Q: What surface of the target does this binder cover?

A: The target is a glyoxalase from Neptunomonas, possibly one domain of it. The binder, a 68-residue miniprotein, lays two helices across a pair of target helices and neighbouring loops and strands. The patch mixes acidic side chains with glycines and nonpolar groups.

Q: Here is the target sequence: MSKKVSPIPRGYRTVTPVIVVRGIQDAVEFYRGCFGAEPSQQVLSPDGLTVVAATLKIGNSFVRVMEESLENKILSPSALGGAAASLHLYINDIDTFWQQALDCGARPITALQDTYWGERHGIVVDPFGHHWSMASKIENLSKDELASRAKEAFAC

And the starting binder: GPTAAERRLIRRIRRAVDQMADLMQQLFKIPGGSDGAERERIKRELRRYRAEYRRAKAELRRARARNQ

Co-folded model of the target and the binder:
């Protein structure tokens, strides 16, 4: 008996990131060890011999990873010389997560620090050139408190 | 193909990654703000398996260089 198809697969959100890497097997290894990614699906090349895409669950969210294909103009940060977007992570124990990321080979772009907007925040670039912005909420600020802090932060 | 020594190193790497992945997944489940023994155990084990991972990766790189 076939079941109804759900257009949005269970557990996914309408926006589900897809990132491109050069060296998907090494990337999956990194995301597993660094971010605790759980692989749930792999796509193989037509001959069945190589992985060309993988779906990873990180915390409560799904990210899809694709192998770069210059032929099909699917380009990684390695091919482009940079990345235009960051993936943003909200983390319970951001200090442990941050240190694990650095120890696995990510490099800081913005140091982990407490911010005026009530988050502890930092940004790394991973070995595949993707930017991961990480934060943990540390204060509950009202609109007025936030506005006051923003004015002070941008003063002078 | 990979040599027997290289295959053993690849298995060691996979095991270390499996352990780090499991520990990071456990970390996602611990309530925020806690500094209890569970969090400290996870941190200690992460350091252990990360060291094993780095060592096995370095050994594999050297083994592959010898077979070039």
């Amino acid at each position: 008996m076939s079941k109804k198809v759900s257009p949005i697969p269970r557990g996914y959100r309408t926006v589900t990131p897809v990132i491109v890497v050069r060296g998907i097997q090494d990337a999956v290894e990194f995301y597993r060890g660094c971010f605790g990614a759980e692989p749930s699906q792999q796509v193989l090349s037509p001959d069945g011999l190589t992985v060309v895409a993988a779906t990873l669950k990180i915390g409560n969210s799904f990210v899809r990873v694709m192998e770069e294909s210059l032929e099909n103009k699917i380009l990684s940060p390695s091919a482009l010389g940079g990345a235009a977007a960051s993936l943003h992570l909200y983390i319970n124990d951001i200090d442990t997560f941050w240190q694990q990321a650095l120890d696995c080979g990510a490099r800081p772009i913005t140091a982990l620090q407490d911010t005026y907007w009530g988050e502890r925040h930092g940004i790394v670039v991973d070995p595949f050139g993707h930017h991961w912005s990480m934060a943990s909420k540390i204060e509950n600020l009202s609109k007025d408190e936030l506005a006051s802090r923003a004015k002070e932060a941008f003063a002078c | 193909g990979p040599t027997a020594a290289e295959r053993r190193l690849i298995r060691r790497i996979r095991r270390a990654v499996d352990q780090m992945a499991d520990l990071m997944q456990q970390l996602f489940k611990i309530p925020g703000g806690s500094d209890g023994a569970e969090r400290e155990r996870i941190k200690r084990e992460l350091r252990r398996y990360r060291a094993e991972y780095r060592r096995a990766k370095a050994e594999l790189r050297r083994a592959r260089a010898r077979n070039q």

How should I read the results?

A: However plausible, the structures and binding effects are all computed, not measured. Each variant makes swaps in the binder and is compared with the baseline, the best design so far.

Q: Take A21L/Q25M/R39H. In the binder's first helix, A21 rests on target R32 and Q25 hydrogen-bonds to the target's G36 backbone; in its second, R39 pairs with target D93. Is the predicted effect on affinity positive, negative or null?

A: Strongly negative. L21 adds contact with target G36, but the hydrogen bond and salt bridge disappear, and binder F28 leaves target I58 and I91. Leucine may crowd a close approach, though no swap is isolated.

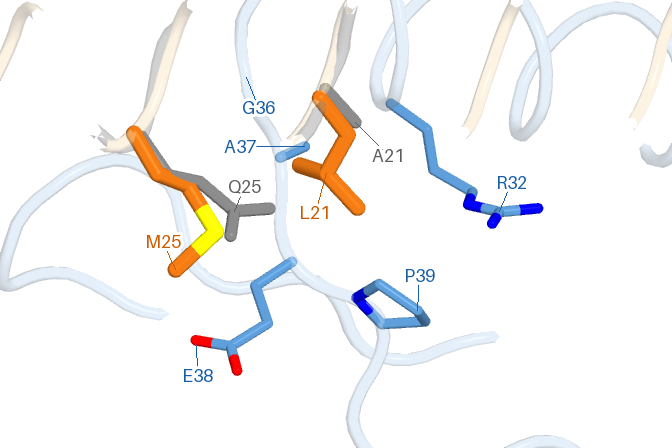
A21L and Q25M beside target R32, G36 and E38, with old side chains gray, new ones orange and target residues blue. In every panel, a dashed line is a polar contact in that particular model; the text goes by what most predictions agree on, which may be fewer bonds.

Q: A21Q/L27Y changes that alanine and L27, which lies against target D93 and T96. Does modelled binding survive intact?

A: No, it is predicted to weaken. Q21 hydrogen-bonds to target R32, and Y27 reaches target I91, F97 and the D93 backbone. Added contacts don't explain a loss; perhaps the bulk is hard to accommodate.

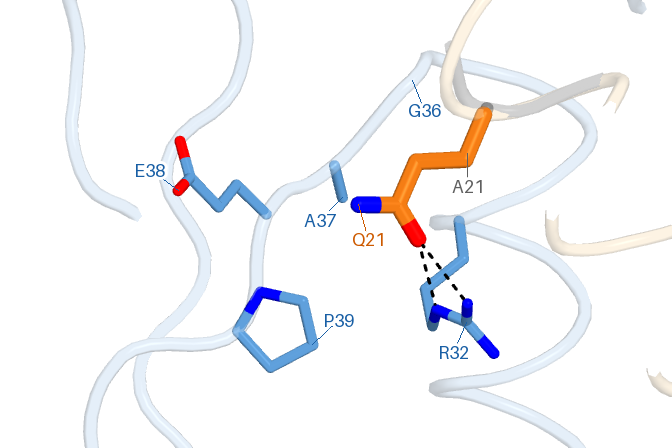
A21Q beside target R32, G36 and A37.

Q: Binder V17 sits against target E29 and R32, and the backbone of loop residue I30 hydrogen-bonds to target N92. Does V17I/I30L lose or gain predicted affinity?

A: Neither, in the model. I17 keeps both partners, as might be expected of a similar branched side chain, while L30 only grazes target N92. The starting design remains the baseline.

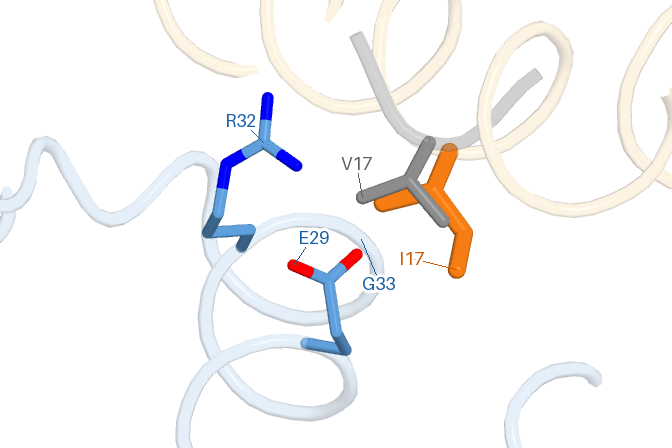
V17I beside target E29, R32 and G33.

Q: Next is Q25R/I30M/Y53W. Q25 touches target G36 and E38, I30 bonds to target N92, and second-helix Y53 hydrogen-bonds to target E29. What is the predicted binding consequence?

A: Improvement. All three swaps enter the baseline. R25 forms a salt bridge with target E38, M30 keeps the backbone bond, and W53 retains target E29 while reaching C34 and C104. Charge pairing and the broader ring plausibly help, but their shares cannot be separated.

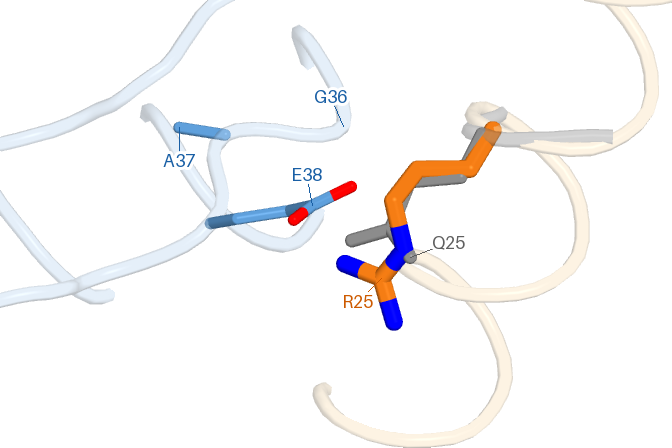
Q25R beside target G36, A37 and E38.

Q: Is the binder predicted to bind better or worse after D18K/M24R/R25K? D18 pairs with target R32, M24 nestles among target C34, G36, F97 and Q100, and R25 pairs with target E38.

A: Far worse, by prediction. No reliable bound arrangement emerges, so the new contacts are unknown. K18 may repel target R32, and R24 would bring charge into a largely nonpolar spot.

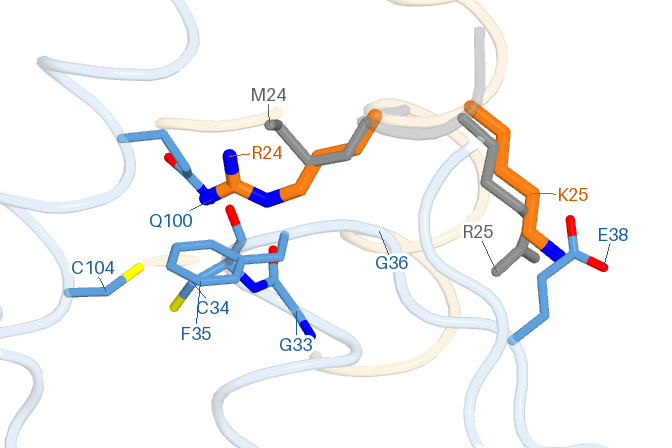
M24R and R25K laid onto the baseline's pose, near target C34, G36, E38 and Q100.

Q: In V17L/D18N/K43R, the old V17 touches target E29 and R32, D18 pairs with that arginine, and second-helix K43 leans on target T96. Is the effect positive, negative or null?

A: Negative, with a large predicted loss. R43 gains bonds to target D93 and T96, but L17 leaves target R32, and N18 offers it only a hydrogen bond. A looser hold around that arginine may be responsible.

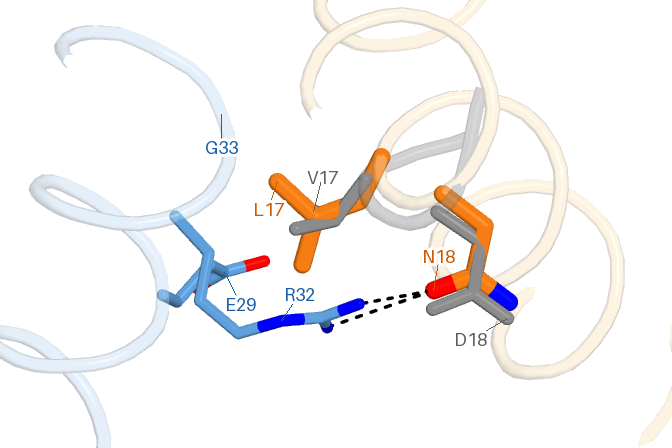
V17L and D18N beside target E29, R32 and G33.

Q: Binder M20 covers target G33, while L27 and K43 both meet target T96. Is binding expected to survive M20L/L27K/K43N intact?

A: No, modelled binding weakens sharply. Yet L20 still covers target G33, K27 pairs with target D93, and N43 hydrogen-bonds to target T96. These contacts leave the loss unexplained.

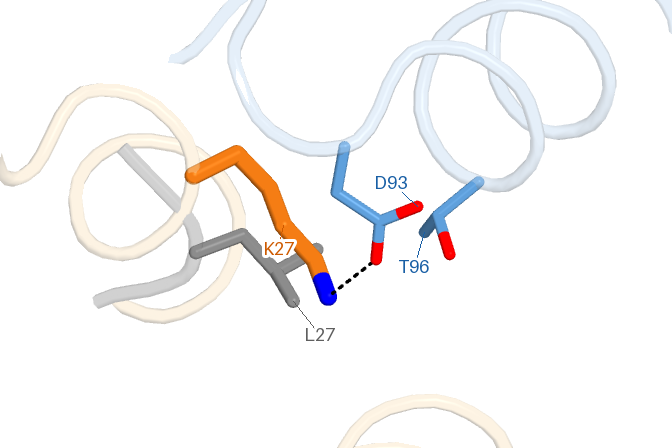
L27K beside target D93 and T96.

Q: Binder W53 spans target E29, C34 and C104, and R54 hydrogen-bonds to the target's D103 backbone. Does W53I/R54H lose or gain computed affinity against the baseline?

A: It loses a great deal of predicted affinity. Neither new residue holds a stable contact. Isoleucine probably cannot replace the ring's reach or hydrogen bond, although H54 may contribute too.

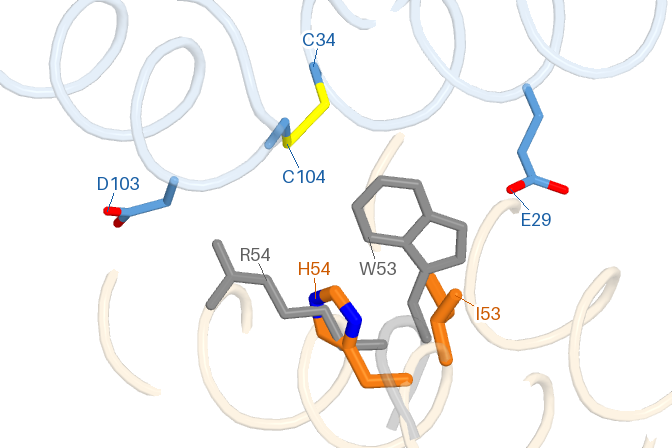
W53I and R54H beside target E29, C34, D103 and C104.

Q: D18E/F28Y alters the partner of target R32 and a first-helix ring resting on target G59 and F97. What change in binding is expected?

A: None. E18 only brushes target R32, while Y28 keeps the ring's contacts and hydrogen-bonds to the target's F35 backbone. The effects may cancel or both be small. The baseline stays.

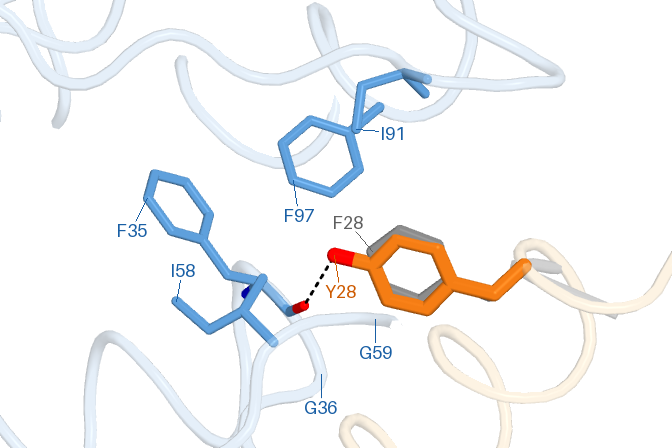
F28Y beside target F35, G59 and F97.

Q: Binder A21 touches target R32, and second-helix R50 bonds to target Q100, pairs with D103 and touches C104. Is modelled binding better or worse after A21G/R50T?

A: Better, the prediction says, and both swaps join the baseline. G21 skims target R32, G33 and G36, and binder R25 gains a bond to the G36 backbone. T50 loses the salt bridge but still bonds to target Q100 and touches D103. Smaller side chains may let the helices settle closer, though neither swap is tested alone.

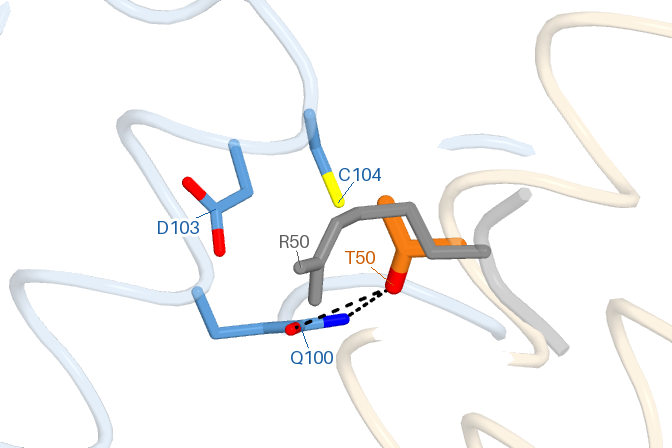
R50T beside target Q100, D103 and C104.

Q: Consider L27V/L46W. L27 rests on target T96, and second-helix L46 hardly reaches target T96 and Q100. Positive, negative or null?

A: Negative, as computed. V27 keeps its contact and W46 reaches target Q100, D103 and C104, but binder T50 loses its hydrogen bond, R25 its salt bridge and K43 its contact with target T96. The large ring may disturb the surrounding fit.

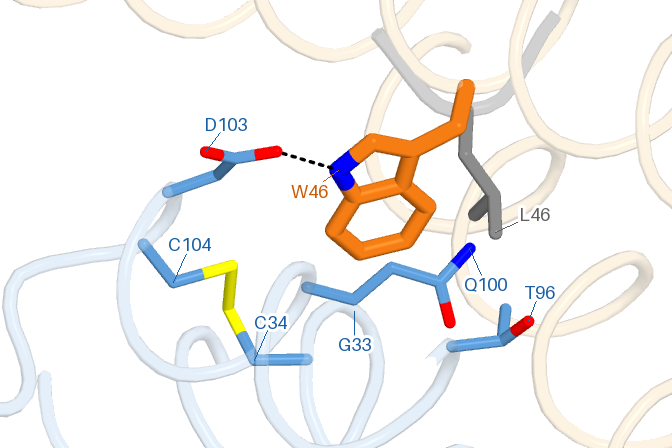
L46W beside target Q100, D103 and C104.

Q: First-helix I13 grazes target E29, while binder L27 and K43 touch target T96. Does computed binding survive I13V/L27V/K43Y intact?

A: Yes, it is predicted to stay about level, so the baseline stands. Both valines make only glancing contact, and Y43 meets target Q99. Binder F28 gains target I58, I91 and N92, perhaps offsetting the loss of binder R25's salt bridge.

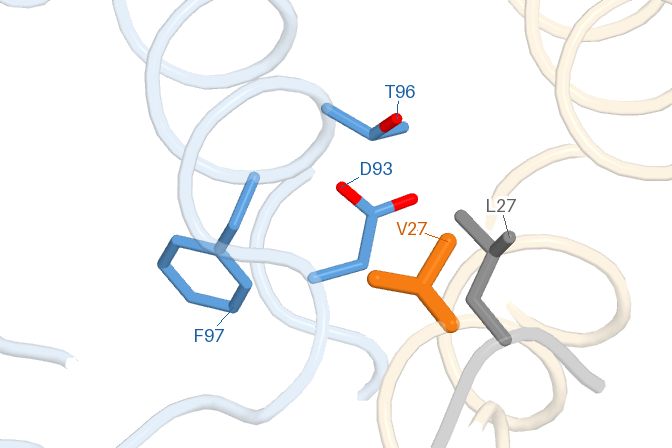
L27V beside target D93, T96 and F97.

Q: Is V17N/G21T/M24Y expected to lose or gain affinity? V17 touches target E29 and R32, G21 skims target R32, G33 and G36, and M24 lies on target F97 and Q100.

A: It loses heavily in the model. N17 hydrogen-bonds to both partners, T21 meets target R32, and Y24 adds target C34, F35 and G36. However, binder R25 lets go of target G36, suggesting that extra bulk props the helix away.

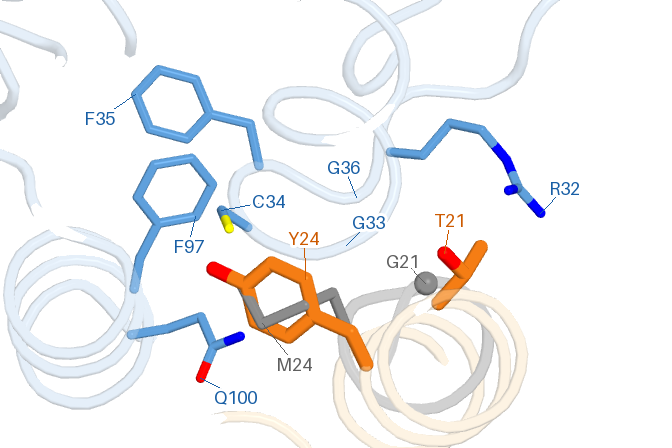
M24Y and G21T beside target R32, G36, F97 and Q100.

Q: Now R25Q/F28K/T50R. R25 holds target G36 and E38, F28 covers target G59 and F97, and T50 meets target Q100 and D103. A verdict on the predicted consequence?

A: Decline. Q25 trades the salt bridge for a hydrogen bond, K28 bonds to the target backbone at F35 and G36, and R50 pairs with target D103 again. Losing the nonpolar packing and charge pairing may outweigh those gains.

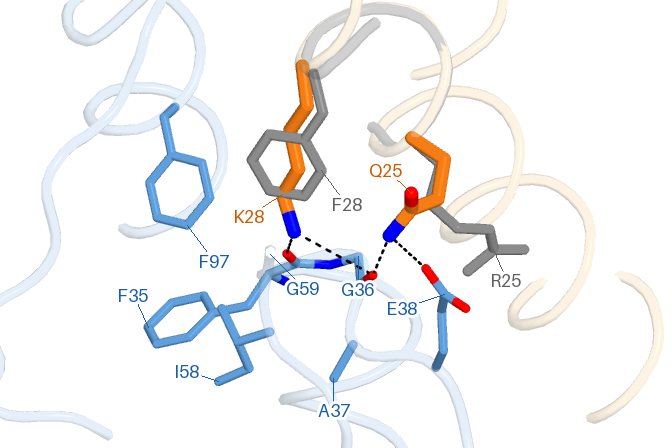
F28K and R25Q beside target F35, G36, E38, G59 and F97.

Q: Binder R39 pairs with target D93, and R54 bonds to the target's D103 backbone. Better or worse after R39K/R54N?

A: Neither; expected binding is similar, and the swaps are not kept. Both interactions persist, so neither seems to require arginine. Binder K57 loses its salt bridges with no evident net cost.

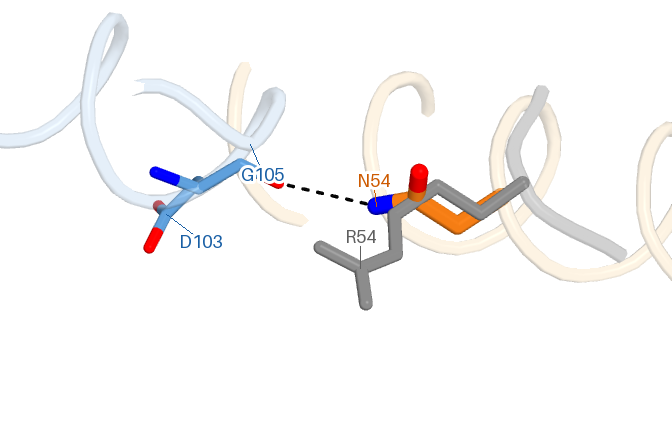
R54N beside target D103 and G105.

Q: F28L/R39E replaces the ring on target G59 and F97 and reverses the charge facing target D93. Is the effect positive, negative or null?

A: Roughly null, by prediction. L28 keeps target F97, while E39 sits near the like-charged target D93 and hydrogen-bonds to T96. That salt bridge appears dispensable, and leucine seems an adequate stand-in for the ring.

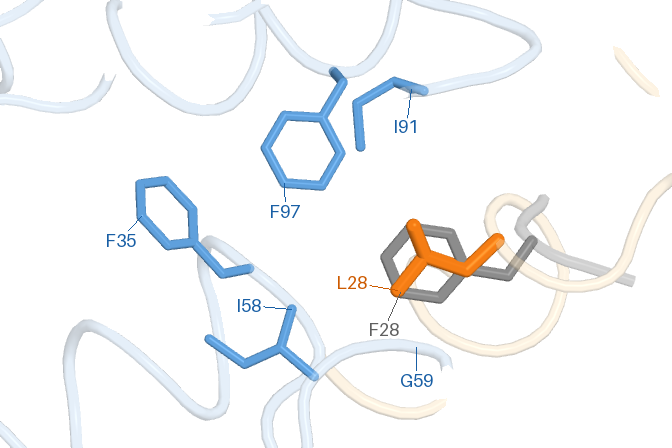
F28L beside target G59, I91 and F97.

Q: On the binder's second helix, R47 brushes target D103 and K57 pairs with target D26 and E29. Is binding predicted to survive R47K/K57R intact?

A: Yes, modelled binding is about the same, leaving the baseline unchanged. K47 gains a salt bridge to target D103, while R57 keeps only the one to target E29, possibly an even trade.

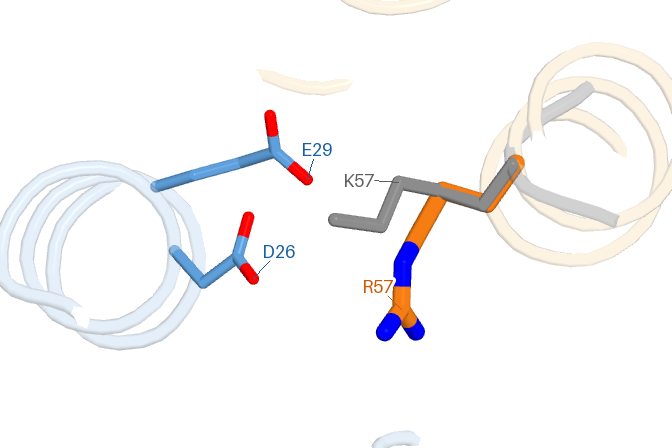
K57R beside target D26 and E29.

Q: Does R25Q/T50K lose or gain modelled affinity? R25 holds target G36 and E38, and T50 meets target Q100 and D103.

A: It is predicted to lose a lot. Q25 keeps the backbone bond without the salt bridge, and K50 bonds to target Q100 and pairs with D103. Binder W53 slips off target C34, and K57 off target D26. The lost charge at 25 and longer chain at 50 may both matter.

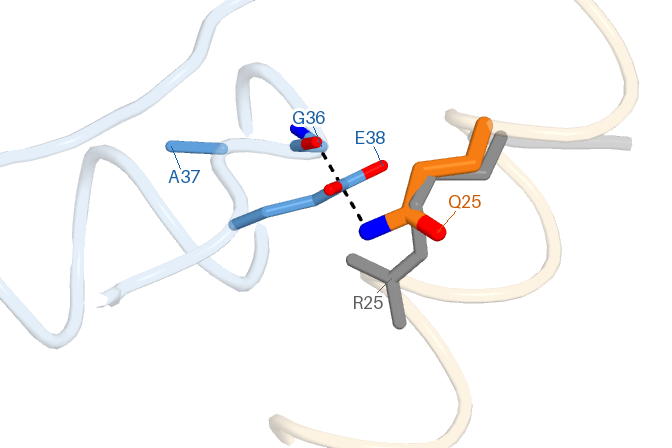
R25Q beside target G36, A37 and E38.

Q: Which design comes out best overall?

A: The one carrying A21G/Q25R/I30M/R50T/Y53W, predicted to bind far better than the start, with a confidently modelled interface. Its sequence is: GPTAAERRLIRRIRRAVDQMGDLMRQLFKMPGGSDGAERERIKRELRRYTAEWRRAKAELRRARARNQ

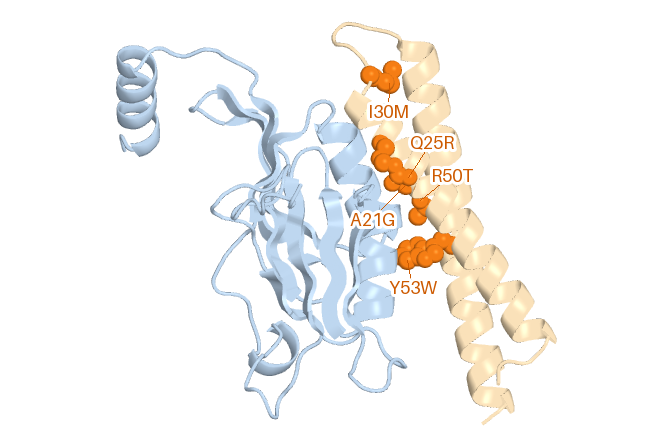
The final complex, with the target pale blue, the binder pale orange and side chains that differ from the start as orange spheres.

Q: What does this target want from a binder?

A: Swaps come in groups, so individual preferences are inferences. On the binder's first helix, the predictions favor valine or isoleucine at 17 and an acid at 18 near target R32, glycine at 21, methionine at 24 against target F97 and Q100, and arginine at 25 for target G36 and E38. Position 28 suits a ring or leucine against target F97.

On the second helix, they favor tryptophan at 53, spanning target E29, C34 and C104, and compact threonine at 50 beside target Q100. Binder positions 39, 47 and 57 look more forgiving.

They disfavor bulk at 21, arginine or tyrosine at 24, lysine at 27 or 28, and giving up the binder's R25 or W53. Although the patch is acidic, extra salt bridges do not reliably improve predicted binding; a close fit appears to matter more.